# A nanobody on the helix and strands of a YCII-related protein

The surface this nanobody covers consists of a helix, neighbouring strands and nearby loops of a YCII-related domain-containing protein from Microbacteriaceae. All structures and outcomes here are model predictions, untested by experiment.

Target: MKVMLMMWSDGSYAGGGSAEDYAAWADYGASLRDDGIFVASGQFAEAGGGVSITTDPSTPDGPAGTTPARAGLVGYYLLDCSSHDEAVRAARRAPLYGSVEVRELAKY

Starting nanobody: EVKLVESGGGLVQPGGSLRLSCAASGSTFRLRAMGWYRQTPGKQRDLVADITTSGSTNYGDSVKGRFTISRDNTKNTVYLQMNSLKPEDTAVYYCYGAVGPFEPYWGQGTQVTVSS

Predicted starting complex, target first:
């Protein structure tokens, strides 16, 4: 099953990290590969933050609402897990100060 | 957007030395940390060493005192000086580079073999 992990930081890494902090993330990424569940990941750009665009398909040329995206989302992992429990265990071991949101991708 | 290329691996006798290099290319101004992991067949990758742009270092317990990590920020290159090599140091050595505290970029790996 394909699972998205959305990585929500509490801001503890403001100003950078130690060599040990970077090693913990490298260990985590290595563990996902060694378990055979890693598919993809991405880290979002820090500067400028994101934007949220409100859309209305009935008025595509109308004014679009633009607001700053919700702060804290620093990146994602895409995993291929054998079960929901495997995905939750993978999320629990992430070295993130914050929270990990676990979402299963639909199968059709 | 960051590519990592390892070099300097090879075959060496116990007690010998090797120097590994890892050159980063692409959007390299954002690499806050670089380092090395190693893996033997059937085992998980183990930390060897890493170093930040500020000079913070971290070593795996089995290599402390024998290995030295250093970095050239002008060349975006990390070096691993490996002295007093032992047969248990035989592994594939992977370079990594991190933009921030998150999933790093990984190199392809270079083989180090220490045999009597």
């Amino acid at each position: 099953m394909k699972v998205m992990l959305m990585m929500w930081s509490d801001g503890s890494y403001a100003g950078g990290g130690s060599a040990e902090d970077y090693a913990a993330w490298a260990d985590y990424g290595a563990s996902l590969r060694d378990d055979g569940i890693f598919v993809a990941s991405g880290q979002f750009a820090e500067a400028g933050g994101g934007v949220s665009i409100t859309t209305d398909p009935s008025t595509p040329d109308g004014p679009a609402g633009t607001t700053p995206a919700r702060a804290g989302l620093v990146g994602y992992y895409l995993l291929d897990c054998s079960s929901h429990d495997e995905a939750v265990r993978a999320a629990r071991r992430a070295p993130l100060y914050g929270s990990v949101e676990v979402r299963e991708l639909a199968k059709y | 957007e960051v590519k990592l290329v390892e070099s300097g691996g090879g075959l060496v006798q116990p007690g010998g030395s090797l120097r590994l290099s890892c050159a980063a290319s692409g959007s390299t101004f954002r690499l806050r940390a670089m380092g090395w992991y190693r893996q033997t067949p059937g085992k998980q990758r183990d930390l060897v060493a890493d170093i930040t742009t500020s000079g913070s270092t971290n070593y795996g317990d089995s290599v402390k005192g024998r290995f030295t990590i250093s970095r050239d920020n002008t060349k975006n290159t990390v070096y691993l000086q490996m002295n007093s090599l032992k047969p248990e140091d035989t592994a594939v050595y992977y370079c990594y580079g991190a933009v921030g505290p998150f999933e790093p970029y990984w190199g392809q790996g270079t083989q180090v073999t220490v045999s009597s």

Numbering runs sequentially along each chain, not by an antibody scheme. Substitutions are always in the binder, and each variant is compared with the parent, the best design so far.

## CDR3 and the surrounding contacts

Problem: Is predicted binding better after Pro101Lys and Phe102Arg, or not?

Solution: It is worse, and no reliable pose emerges. In the parent, these CDR3 residues lie against the target's Tyr13, Tyr22, Trp25 and Tyr77. Two positive charges probably suit this aromatic surface poorly.

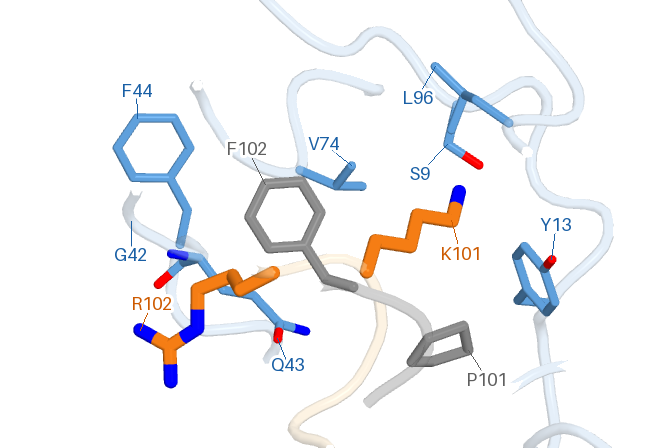
Pro101Lys and Phe102Arg laid onto the parent's pose near target Tyr13, Gln43 and Val74, with old side chains gray, new ones orange and target residues blue. Only one of the repeated predictions is pictured each time, with dashes for its possible hydrogen bonds; only those that persist from model to model count as bonds in the text.

Problem: How does the Asp50Arg, Tyr96His, Gly100Leu variant compare with the parent in predicted affinity?

Solution: It falls short. The parent's Asp50 (CDR2) hydrogen-bonds to the backbone of target Ala23, Tyr96 (CDR3) rests on target Ala26, and Gly100 (CDR3) makes little contact. The variant cannot be placed confidently, so the cause stays open.

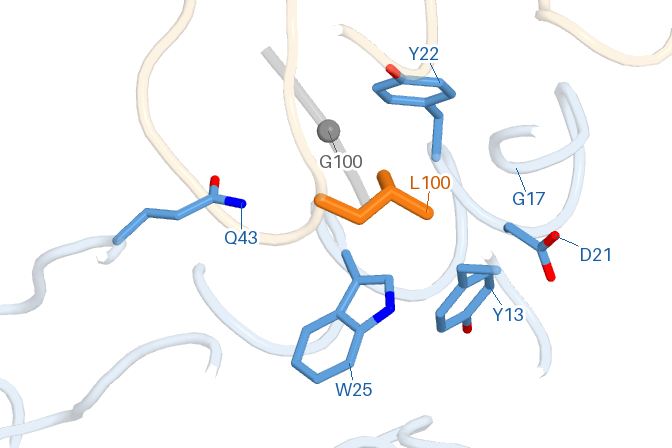
Gly100Leu beside target Tyr22, Trp25 and Gln43.

Problem: What is the computed binding outcome of Ser56Tyr, Gly100Tyr and Phe102Trp?

Solution: A reduction, with no dependable pose. The parent's Ser56 (CDR2) hydrogen-bonds to the backbone of target Ala19, and its Phe102 is already closely surrounded. Three larger side chains may crowd the interface.

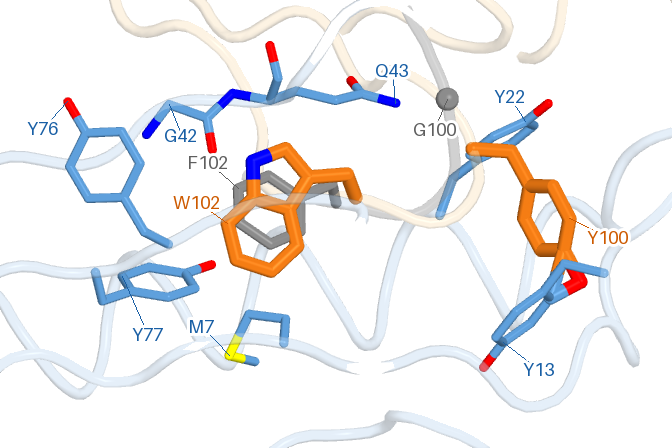
Phe102Trp and Gly100Tyr among target Met7, Tyr22, Gln43 and Tyr77.

Problem: Were the binder to carry Arg32Thr and Phe102Tyr, how would it fare in the model?

Solution: Likely worse than the parent, and its pose is uncertain. Threonine cannot reproduce the salt bridge from CDR1's Arg32 to target Glu46, and tyrosine brings a hydroxyl into a largely nonpolar site. Either could matter.

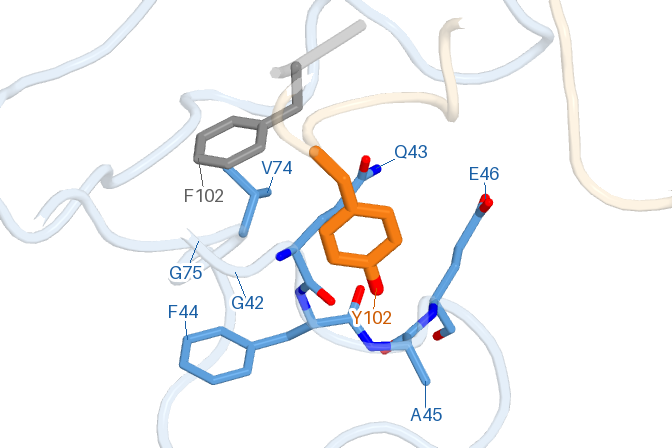
Phe102Tyr laid onto the parent's pose near target Gly42, Gln43 and Val74.

## The tip of CDR3

Problem: Is modelled binding worse or better with Pro101Phe?

Solution: Better, and this variant becomes the parent. Proline touches target Tyr13 and Tyr22; phenylalanine keeps both and also packs against Asp21 and Trp25. Its backbone hydrogen bond moves from target Trp25 to Gln43. The broader ring probably fills this aromatic corner more fully.

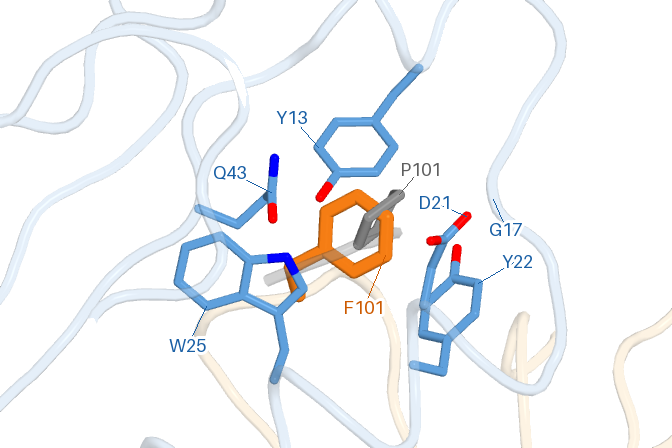
Pro101Phe among target Tyr13, Asp21, Tyr22 and Trp25.

Problem: Is the Ser56Ile, Phe102Asn variant a predicted gain or loss?

Solution: Seemingly a large loss, without a trustworthy pose. Isoleucine lacks the hydroxyl that serine offers target Ala19, while polar asparagine is probably a poor replacement for a ring lying against target Met7, Trp25 and Val74.

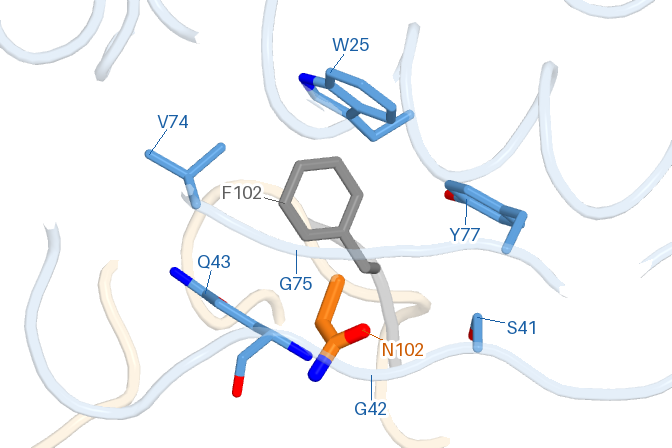
Phe102Asn near target Trp25, Val74 and Tyr77.

Problem: Does Gly100Ser improve predicted binding?

Solution: No, it is about unchanged, and the parent stays. Glycine only grazes target Tyr22 and Gln43, whereas serine packs against Gln43 and hydrogen-bonds to it. A new hydrogen bond need not pay, perhaps because both partners must give up water.

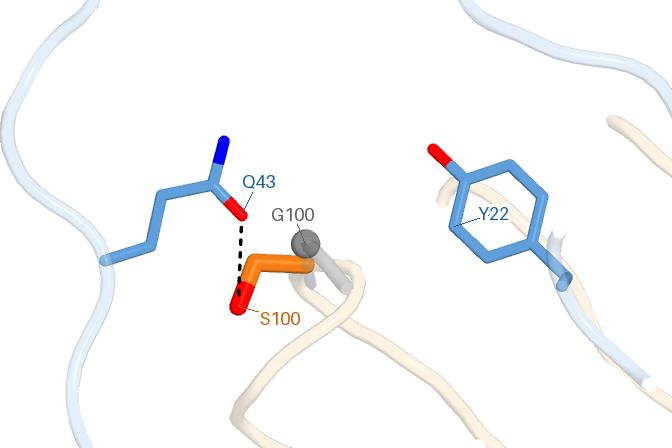
Gly100Ser beside target Tyr22 and Gln43.

Problem: How does expected affinity with Tyr96Leu, Phe101Val and Phe102Ser compare with the parent's?

Solution: It falls far short, and the model settles on no pose. The binder loses rings that cover target Ala26, the corner around Tyr22 and the strand surface at Tyr77. The smaller replacements probably bury too little.

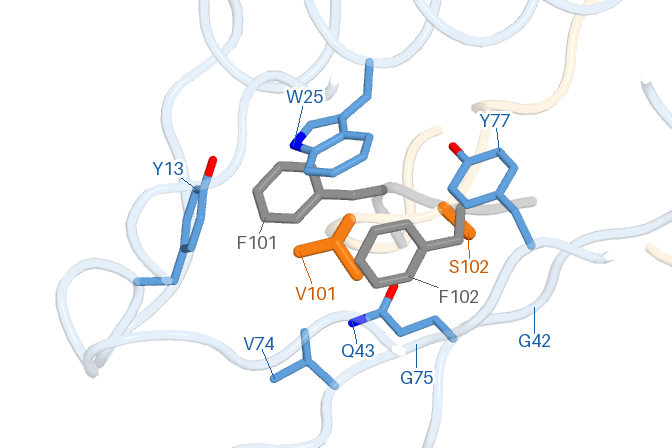
Phe101Val and Phe102Ser near target Tyr13, Trp25 and Tyr77.

## CDR1, CDR2 and the CDR3 loop

Problem: What do Arg30Pro and Ser56Asp do to computed binding?

Solution: They improve it, and both are carried forward. The binder's Asp56 keeps the hydrogen bond to the backbone of target Ala19 and adds contact with Ser18. A carboxylate suits the start of a helix, where backbone NH groups lie exposed. Position 30 in CDR1 has no steady contact before or after, but proline might stiffen the loop, so the credit cannot be assigned.

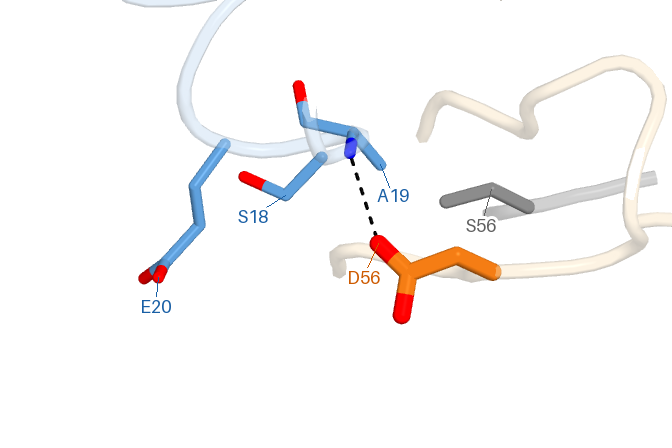
Ser56Asp beside target Ser18, Ala19 and Glu20.

Problem: How would a binder with Arg32Tyr and Gly100Lys fare in the model?

Solution: Likely worse than the parent. Tyrosine keeps arginine's contact with target Tyr22 but loses the salt bridge to Glu46, which the binder's Lys100 now makes. The binder's Phe101 also loses its backbone bond to target Gln43. Relocating the charge apparently does not make up for these changes.

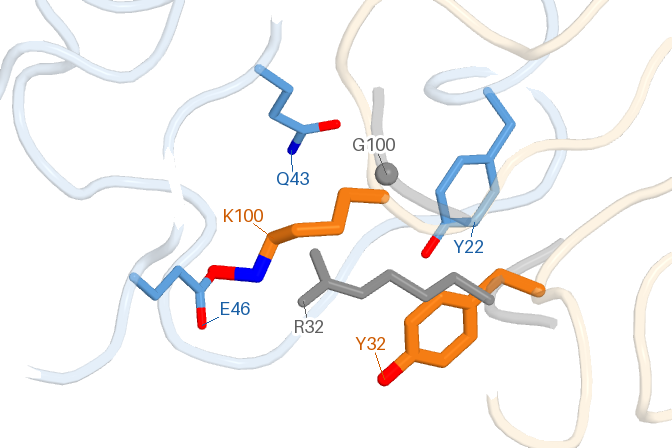
Gly100Lys and Arg32Tyr with target Tyr22, Gln43 and Glu46.

Problem: Is predicted binding worse or better with Asn58Asp, Gly100Glu and Phe102Leu?

Solution: Much worse, and the pose shifts. In CDR2, Asp58 gives up most of asparagine's contact with target Ala19 and Glu20, possibly repelled by the latter. The binder's Glu100 hydrogen-bonds to target Gln43, but Leu102 packs only against target Gly42, and framework Tyr37 loses its hydrogen bonds to the helix.

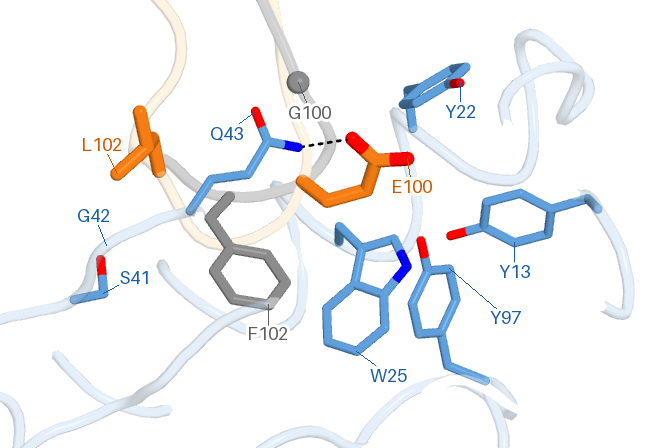
Phe102Leu and Gly100Glu near target Tyr22, Trp25, Gly42 and Gln43.

## Where CDR3 meets the strands

Problem: Would you call the Gly100Ser, Glu103Asn, Pro104Thr variant a modelled gain or loss?

Solution: Seemingly a gain, and it becomes the parent. In CDR3, Asn103 trades glutamate's salt bridge with target Arg33 for a hydrogen bond to the backbone of Gln43. Thr104 sits on target Ala26 as proline does, and Ser100 touches target Gln43. Serine alone was neutral earlier, which suggests that the other two substitutions contribute, perhaps by letting the loop settle along the strand.

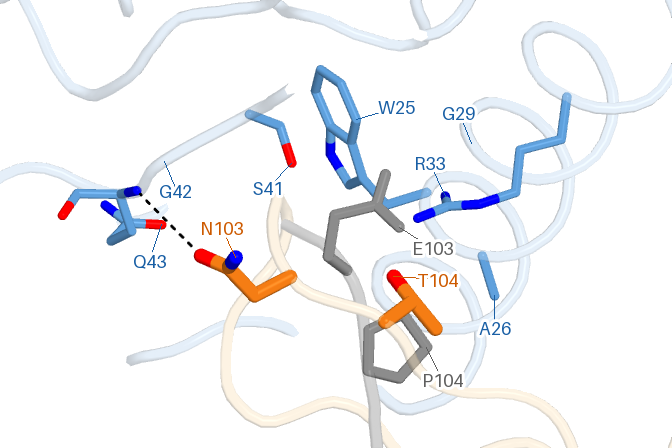
Glu103Asn and Pro104Thr near target Ala26, Arg33 and Gln43.

Problem: Is computed binding better after Phe102Ser, or not?

Solution: It is far worse. Serine makes hydrogen bonds with target Ser41, Gly42 and Gln43 and still touches Tyr77, but loses the ring's packing against Met7, Trp25 and Val74. This lone substitution suggests that polar bonds cannot replace nonpolar contact here.

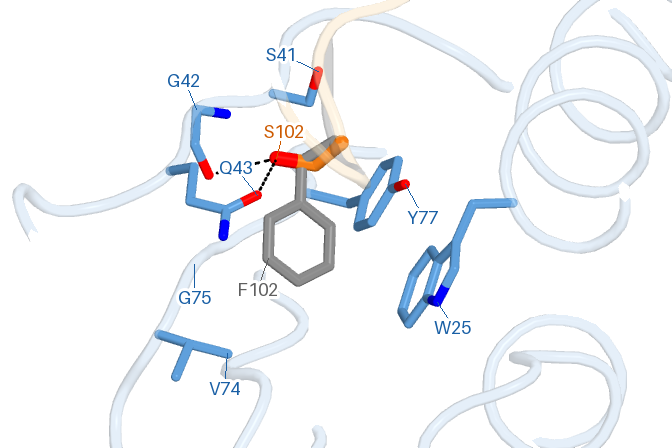
Phe102Ser among target Trp25, Ser41, Gly42, Gln43 and Tyr77.

Problem: How does the Asp56Pro, Phe101Leu variant compare in predicted affinity?

Solution: It falls well short of the parent. Proline cannot keep aspartate's hydrogen bond to target Ala19. Leucine retains most of phenylalanine's neighbours but misses target Gly17 and has no aromatic face. Their separate costs are unknown.

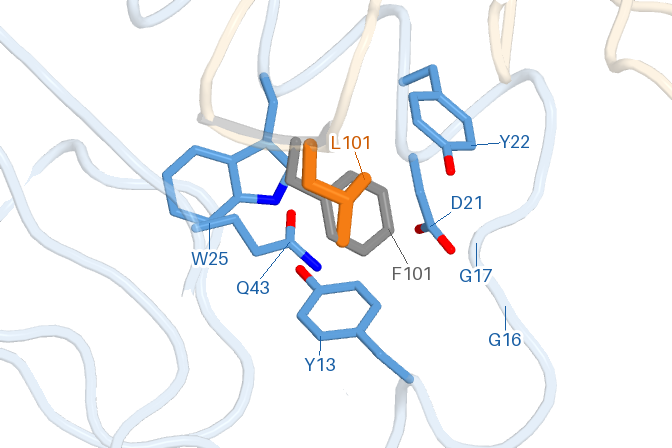
Phe101Leu among target Tyr13, Gly17, Tyr22 and Trp25.

Problem: What is the modelled binding outcome of Asp50Gly and Phe102Val?

Solution: An improvement, and both join the parent. Valine no longer reaches target Met7 or Val74, but keeps Trp25, Tyr77 and the backbone bond to Ser41. The binder's Ser100 and Asn103 now hydrogen-bond to target Gln43 and Ser41, respectively. Glycine gives up aspartate's bond to target Ala23, yet removes a charge close to the helix. That relief or valine's liking for strand geometry could explain the gain.

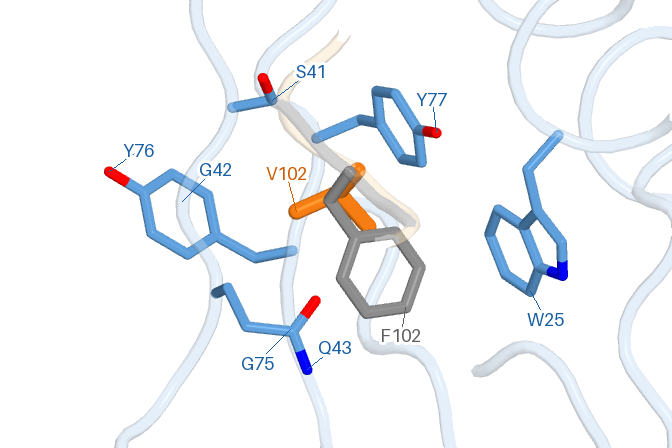
Phe102Val against target Trp25, Ser41, Gln43 and Tyr77.

Problem: Were the binder to carry Phe101Val and Thr104Val, what would the model expect?

Solution: Likely weaker binding than the parent's. Val101 keeps target Tyr22 and Trp25 but loses Tyr13, Gly17 and Asp21, while Val104 still rests on target Ala26. The underfilled aromatic corner is a plausible cause, though the binder's Asn103 also loses its bond to target Ser41.

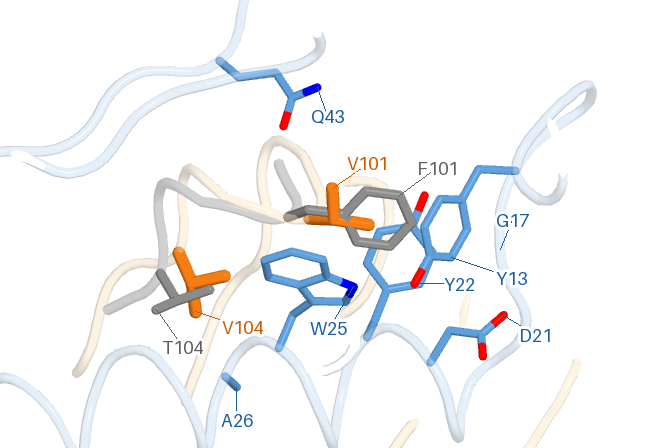
Phe101Val and Thr104Val near target Tyr13, Tyr22, Trp25 and Ala26.

Problem: Is expected binding worse or better with Phe101Val and Asn103His?

Solution: Worse. Valine again misses target Gly17 and Asp21, and histidine only brushes the strand where asparagine hydrogen-bonds to target Ser41. Both the smaller side chain and the lost bond may contribute.

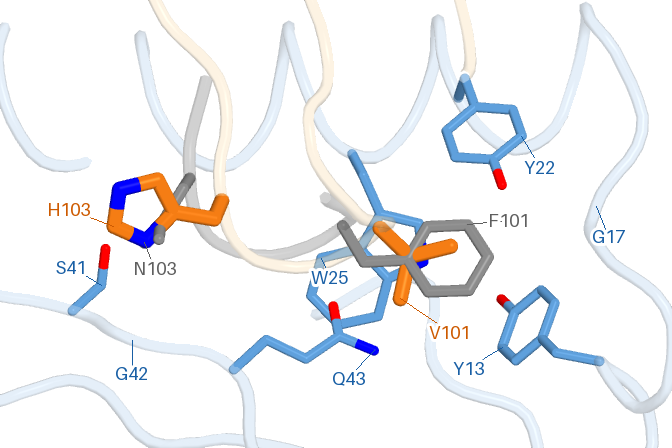
Phe101Val and Asn103His near target Tyr22, Trp25 and Ser41.

Problem: Is Ser100Ala a gain or a loss for predicted binding?

Solution: Seemingly a large loss, so the parent stays. Alanine touches target Gln43 but cannot hydrogen-bond to it through its side chain, and framework Arg45 loses its bonds to target Asp27. Since glycine matched serine earlier, the missing hydroxyl is an incomplete explanation; its value may depend on the remodelled loop.

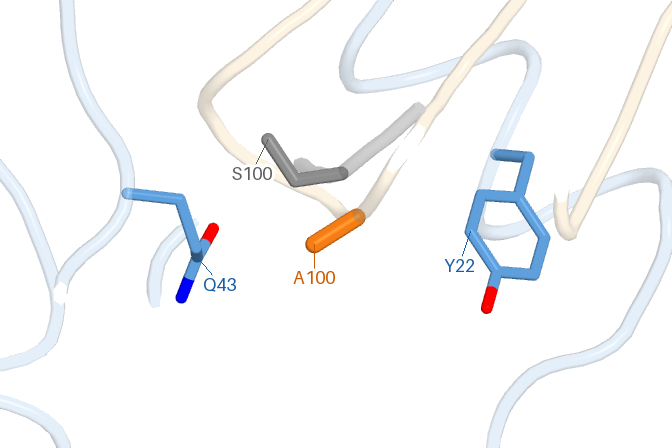
Ser100Ala beside target Tyr22 and Gln43.

## What this target asks of a binder

The best design carries Arg30Pro, Asp50Gly, Ser56Asp, Gly100Ser, Pro101Phe, Phe102Val, Glu103Asn and Pro104Thr. It is predicted to bind far better than the start, with a confidently modelled interface.

Final nanobody: EVKLVESGGGLVQPGGSLRLSCAASGSTFPLRAMGWYRQTPGKQRDLVAGITTSGDTNYGDSVKGRFTISRDNTKNTVYLQMNSLKPEDTAVYYCYGAVSFVNTYWGQGTQVTVSS

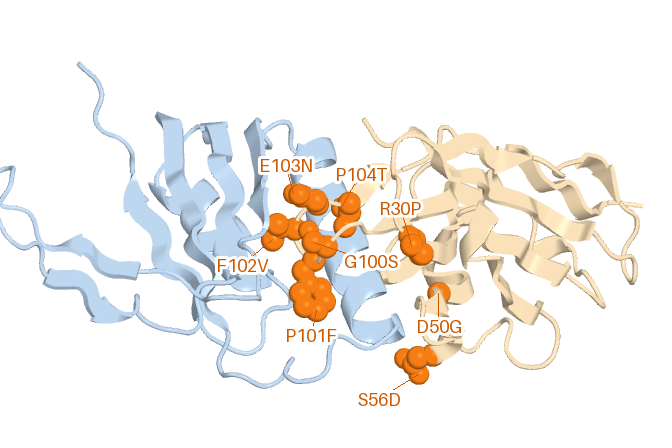
The whole final complex, with the target pale blue, the binder pale orange and side chains that differ from the start as orange spheres.

The predictions favor an interface centred on CDR3. Binder position 101 does best with phenylalanine among target Tyr13, Tyr22 and Trp25. Position 102 wants a nonpolar side chain against target Trp25 and Tyr77: phenylalanine serves, as does valine alongside Gly50, though the leucine variant fares badly. On either side, small polar Ser100 and Asn103 bond to target Gln43 and Ser41.

Around this core, the favored design pairs Arg32 with target Glu46 and places Asp56 at the start of the helix. Binder Tyr37, Arg45, Tyr96 and Trp106 cover the helix further along, with Arg45 meeting target Asp27 and Asp34.

The predictions argue most directly against serine at binder position 102 and, in the final loop, alanine at 100. Charged or other polar residues at 102, aliphatic replacements for Phe101, bulky residues at 100 and removal of Arg32 also look unfavorable, although these appear only in combination with other substitutions.